# Fitting a minibinder to HsaB

How can a small protein cover a surface where charged arginines lie among aromatic rings, small polar groups and exposed backbone? It has to shelter the greasy parts while giving the polar parts partners to replace the water they lose. That is the problem at this site on HsaB, the reductase subunit of a flavin-dependent monooxygenase from Rhodococcus jostii.

Target sequence: MSEVTGDGAVAAEAIDPRRFRTVLGQFCTGVTIITTIDDGVPVGFACQSFAALSLEPPLVLFCPTKTSRSWAAIERSGIFCVNVLAEEQQSTCARFGSRDPDKFAGIDWTESPLGSPILTGSLAHIDCSLESVHDGGDHWVAFGRVSSLSEIREERPLLFYRGQYTGIEPDKTVPAPWRDDLEAFLTTSSEDTWL

Starting minibinder, 79 residues: GVEAFTWIFDPEITFYVEDGDDYIAVYFDAETGDLSAESSFEELTDELIEAAVAQFRNFFGDDAEEVAEELRALLEALQ

In silico complex, binder last:
């Protein structure tokens, strides 16, 4: 609760970090591994803070901590690839979050056109150059300029919800109403092949 | 009841076990390997410790055994 002082200043209420994380965890996300090459060495980390940003120019963003060594590698290389994980890649995600110093051991990958690792089995990947970096408090907001987009594998995504890995249940996909009626994007739909 | 969850905010991975207003928080840095933990429980039971260790193992799978045992030792020191 905020309280206005006698001089007009407003005292900001502190946000409990546990409550912050709990409430934000209600927003289901996909999981990505963001990869780069730093002086010939592959680098990667798990990232939930990925988002689409702009169509023109084509931009995405992610938010690394300011002390991240993986971020420092991307800043040096100027390139990165966003690997959108498929449901079966939970162990891949765990590997990048582990203490194992060889994050890429046992993980097949190929080089993107810009030079970043593309993880085999990814649902999709987005090849980027580093566009700009902005202050986000204890994190950076890094913009990526999209250079190329992958084909899409017909697999279910790896999701993260309420602090747990999860996935899409089969046959519960709701048809997108905008295919049959563009008025409100969300109007009623006819039968659709969205699964 | 007792709830467990994980928060990922690179390079920090945080594991929580909560029961009402009481909690265990486990902080893991994926880059440095630093591990620390705290608890608000007046009595930190073996059952609560195992819930935190289980959440850690659920996230990391088989690669987690050595760190999971370190976590158990840290939490047991808080008992």

Every verdict on binding here, like every structure, is computed rather than measured. Each mutant is made from, and compared with, the working design, meaning the best one so far.

## The loop at position 30 and the first strand

Does Ala30→Ser tend to improve or spoil binding to the target?

Prediction: It seems to do neither. Either residue in this binder loop rests against target Gly97 and hydrogen-bonds through its backbone to target Lys103. The added hydroxyl finds no partner on the target, and alanine stays.

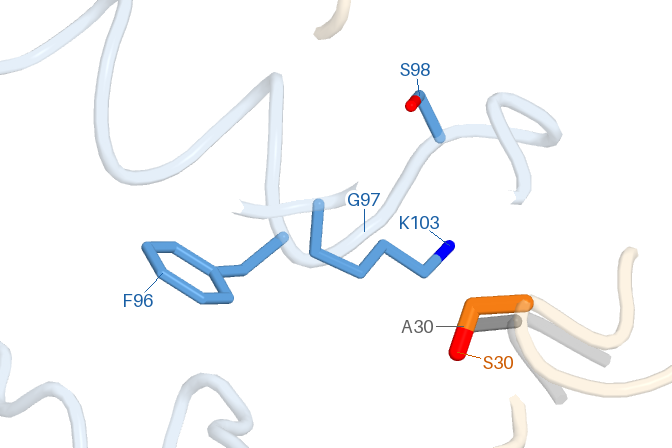
Ala30→Ser near target Gly97 and Lys103, with the old side chain gray, the new one orange and target residues blue. The close-ups each come from a single predicted structure, whose polar contacts are dashed; the text follows the consensus of the predictions, so the two can differ.

Is Phe5→Ser best labelled beneficial, detrimental or neutral?

Prediction: Neutral. Phenylalanine, on the binder's first strand, lies against target Gly163, while serine only grazes target Arg162, Gly163 and Gln164. The ring appears to contribute little here, but with nothing gained it remains.

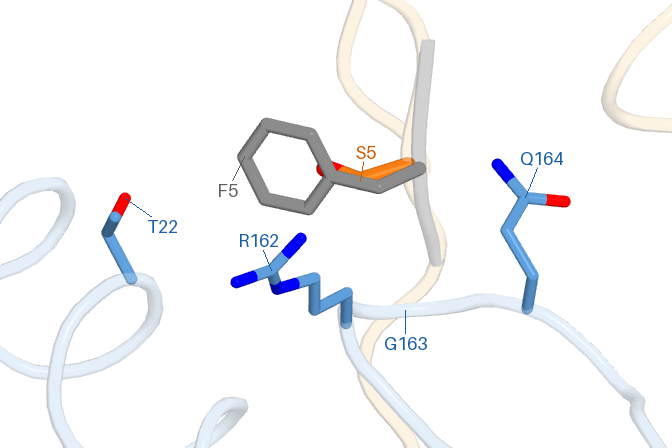
Phe5→Ser beside target Arg162, Gly163 and Gln164.

Would Phe9→Asp hurt how this binder sticks to the target?

Prediction: No, it should help. This first-strand position goes from leaning on target His139 to hydrogen-bonding with it, and a carboxylate plausibly suits the polar histidine ring better. Elsewhere, binder Phe5 gains contact with target Arg21, Thr22 and Gly25, while binder Glu12 loses its salt bridge to that arginine. Asp9 joins the working design.

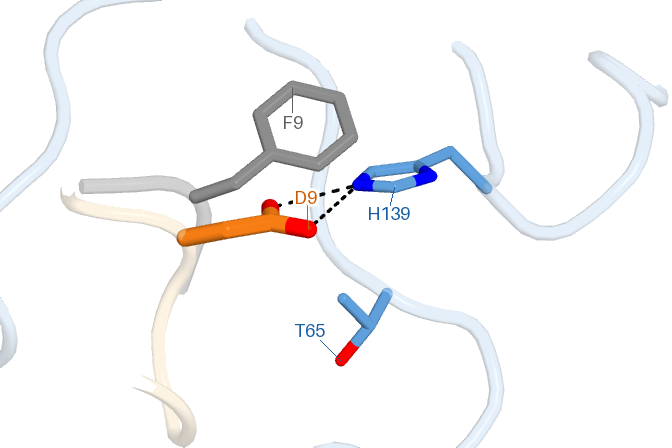
Phe9→Asp with target Thr65 and His139.

## The loops facing target Ser68 and Arg69

Consider Thr32→Trp. Does it raise, lower or preserve binding?

Prediction: It preserves it. Threonine in this binder loop has no lasting contact with the target, whereas tryptophan lies against target Arg69. Aromatic rings often pair well with arginine, but binder Phe5 loses some packing, which may offset any benefit. Thr32 stays.

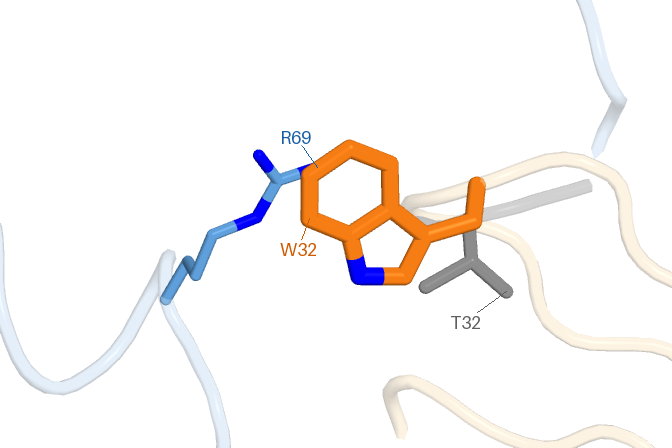
Thr32→Trp next to target Arg69.

Is the Glu31→Asp substitution likely to improve binding or spoil it?

Prediction: It tends to improve it slightly. Glutamate touches target Ser68 and Arg69 and hydrogen-bonds to the backbone of target Arg69 and Ser70. Aspartate concentrates on the arginine, keeping those contacts with it and adding a hydrogen bond from its own backbone. The shorter acid may seat the loop better, although binder Ala30 loses its bond to target Lys103. Asp31 is carried forward.

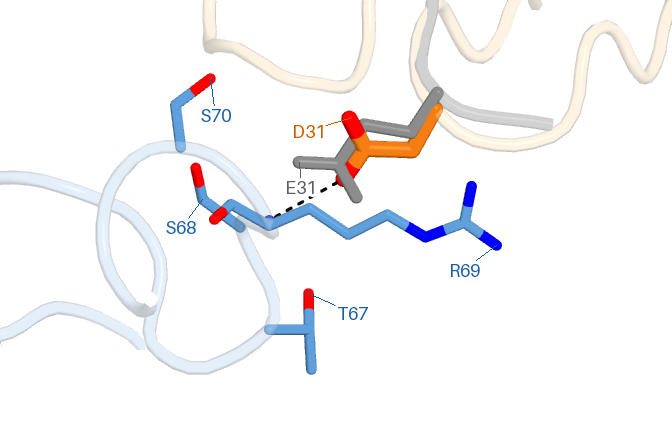
Glu31→Asp alongside target Ser68, Arg69 and Ser70.

Which label fits Asp10→Asn: beneficial, detrimental or neutral?

Prediction: Detrimental. In the loop after the binder's first strand, both residues touch target Phe45, hydrogen-bond to target Ser68 and bond through their backbone to target Thr65. These contacts do not explain the drop, though the lost negative charge may matter on an arginine-rich surface. Asp10 is retained.

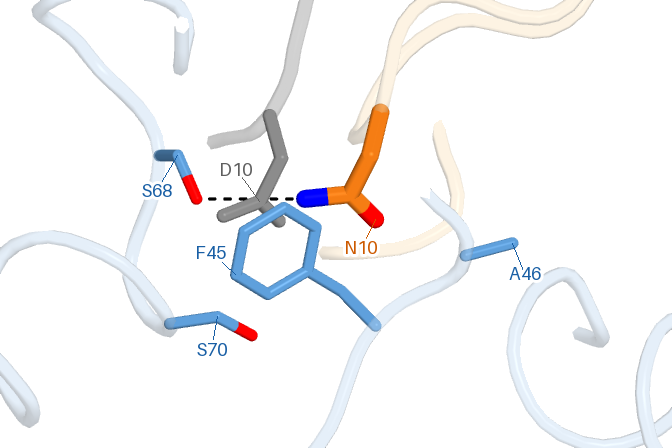
Asp10→Asn among target Phe45, Ala46, Ser68 and Ser70.

## Along the binder's first and second strands

Would Trp7→Phe weaken the binder's hold?

Prediction: Yes, it is expected to. Tryptophan reaches from the first strand to target Arg21 and Leu24, but phenylalanine reaches only the arginine. The larger ring probably earns its place by covering the hydrophobic leucine as well, and Trp7 stays.

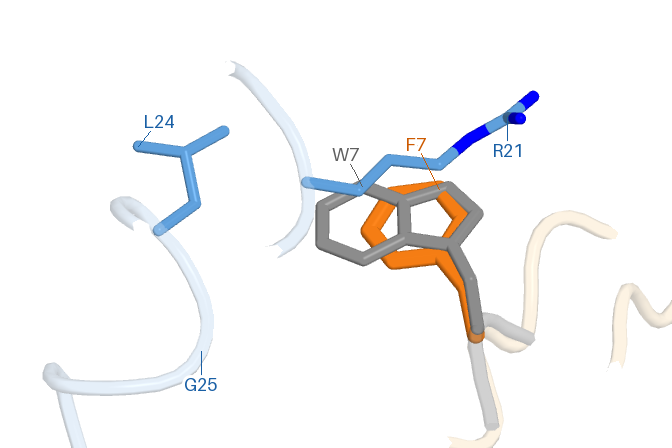
Trp7→Phe with target Arg21, Leu24 and Gly25.

Take Phe5→Tyr. Is binding raised, lowered or preserved?

Prediction: Preserved. In the working design, phenylalanine now touches target Arg21, Thr22, Gly25, Arg162 and Gly163, and tyrosine keeps only the last of these. Together with the serine mutant, this suggests that the position is tolerant and much of its packing dispensable. Phe5 remains.

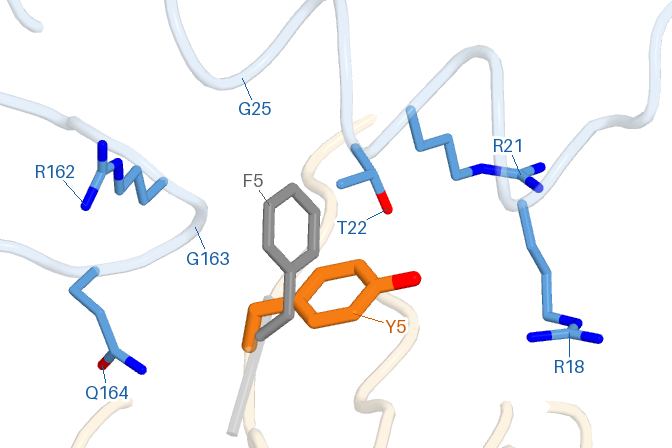
Phe5→Tyr amid target Arg21, Thr22, Gly25, Arg162 and Gly163.

Could you tell me whether Asp9→Thr tends to improve or spoil binding?

Prediction: It tends to spoil it, by a large margin. The hydrogen bond to target His139 disappears, and threonine merely brushes that histidine and target Thr65. Binder Asp31 also loses the bond from its backbone to target Arg69. Aspartate outranks both phenylalanine and threonine, probably because its charge and reach suit the histidine, and it is kept.

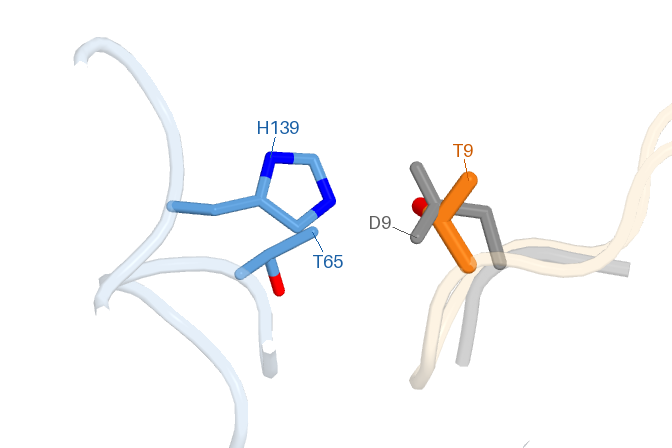
Asp9→Thr near target Thr65 and His139.

Should Tyr16→Trp be called beneficial, detrimental or neutral?

Prediction: Neutral. From the binder's second strand, either ring lies against target Arg18 and Arg21, while the hydrogen bond moves from target Arg21 to target Thr22. The shared aromatic face may be what counts. Tyr16 stays.

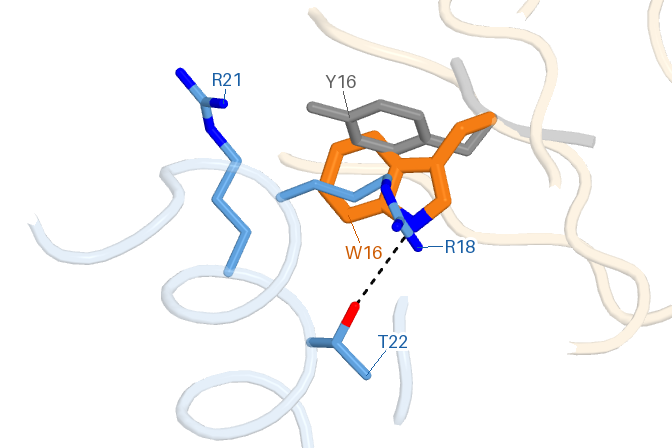
Tyr16→Trp beside target Arg18, Arg21 and Thr22.

Would Ile8→Leu hurt binding?

Prediction: No, it should actually help. Isoleucine on the first strand contacts target Phe160, and leucine keeps that contact while also reaching target Gln48. Moving the branch farther from the backbone may improve the fit. The gain could also be indirect: although binder Phe5 loses packing, binder Ala30 regains its bond to target Lys103, and binder Gln55 forms hydrogen bonds to target Gly163 and Gln164. Leu8 enters the working design.

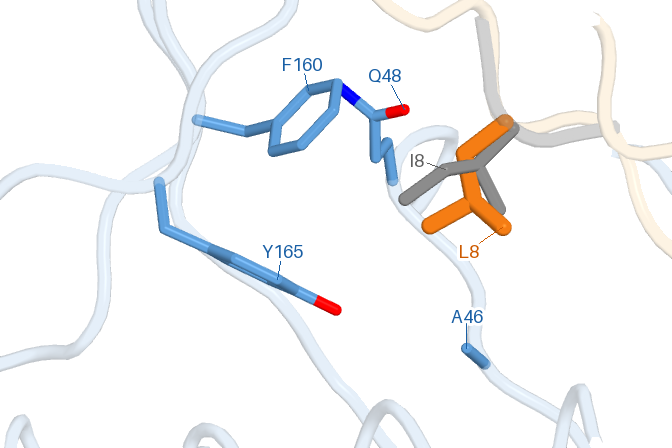
Ile8→Leu among target Ala46, Gln48, Phe160 and Tyr165.

Consider Tyr16→Glu. Does binding rise, fall or hold steady?

Prediction: It falls. Glutamate still touches target Arg18, but it replaces tyrosine's packing and hydrogen bond at target Arg21 with a salt bridge. Since tryptophan is tolerated, these arginines seem to prefer a broad ring here to an opposite charge. Tyr16 is retained.

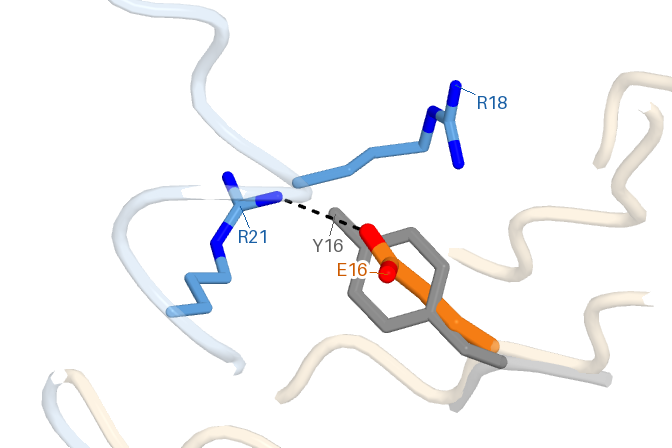
Tyr16→Glu with target Arg18 and Arg21.

## The binder's first helix and the adjoining loop

Does Gln55→Met tend to improve binding or spoil it?

Prediction: It tends to spoil it. Glutamine on this helix hydrogen-bonds to target Gln164 and the backbone of target Gly163, while methionine makes no persistent contact. The two side chains are similar in size, so the missing amide is the likely cause. Gln55 stays.

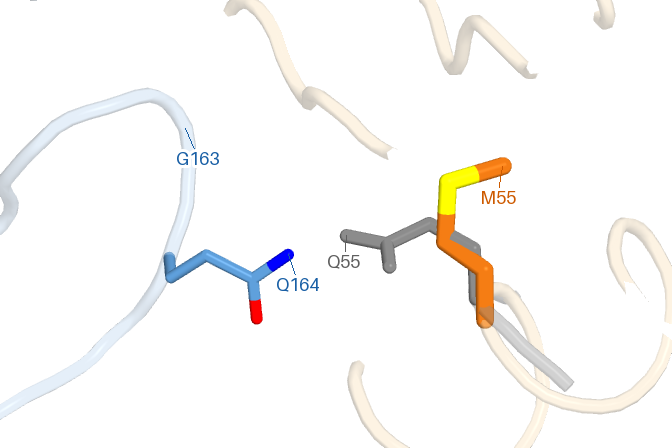
Gln55→Met near target Gly163 and Gln164.

Which label suits Asp63→Leu/Ala64→Gln: beneficial, detrimental or neutral?

Prediction: Beneficial. In the working design, neither loop residue holds a stable contact with the target. Leucine now settles against target Ala94 and Arg95, while glutamine lies along target Ser98 and Arg99 and hydrogen-bonds to the latter's backbone. Engaging this loop probably explains the gain, but neither substitution is tested alone, so the credit cannot be divided. Both are kept.

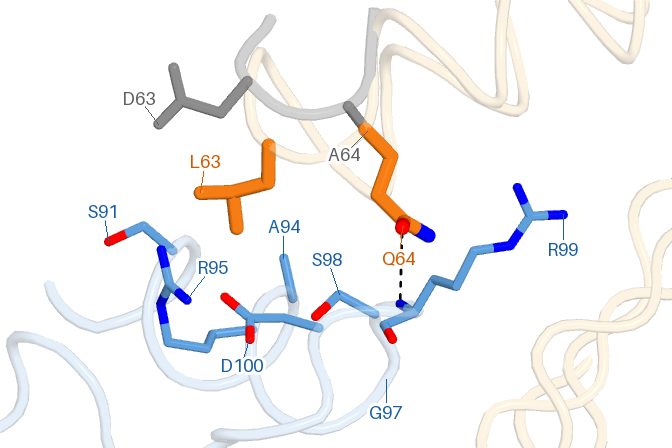
Asp63→Leu/Ala64→Gln beside target Ala94, Arg95, Ser98 and Arg99.

## The whole interface

Which design ranks best overall?

It carries Ile8→Leu/Phe9→Asp/Glu31→Asp/Asp63→Leu/Ala64→Gln. Its predicted binding is far better than that of the starting design, and its interface is modelled with confidence.

Final sequence: GVEAFTWLDDPEITFYVEDGDDYIAVYFDADTGDLSAESSFEELTDELIEAAVAQFRNFFGDLQEEVAEELRALLEALQ

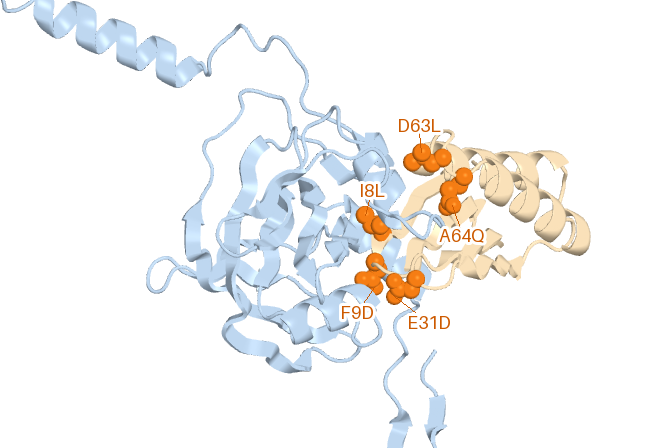
The final complex, with the target pale blue, the binder pale orange and side chains that differ from the start as orange spheres.

What does this target want from a binder?

The predictions favor a first strand whose backbone hydrogen-bonds to target Gly163 and Gln164. That strand presents a large ring, Trp7, to target Arg21 and Leu24, a hydrophobic Leu8 to target Phe160, and a short acid, Asp9, to target His139. They also favor aspartate at binder position 10 and, slightly, at 31, near target Ser68 and Arg69.

Elsewhere, the preferred binder has an aromatic ring at position 16 against target Arg18 and Arg21, an amide at 55 for target Gly163 and Gln164, and the Leu63/Gln64 pair along the target's Ala94 to Arg99 stretch. Binder positions 5, 30 and 32 tolerate the substitutions tried.

The changes predicted to be costly are shrinking the binder's ring at 7, removing the acid at 9 or 10, trading the ring at 16 for an acid, and replacing the amide at 55 with a nonpolar side chain.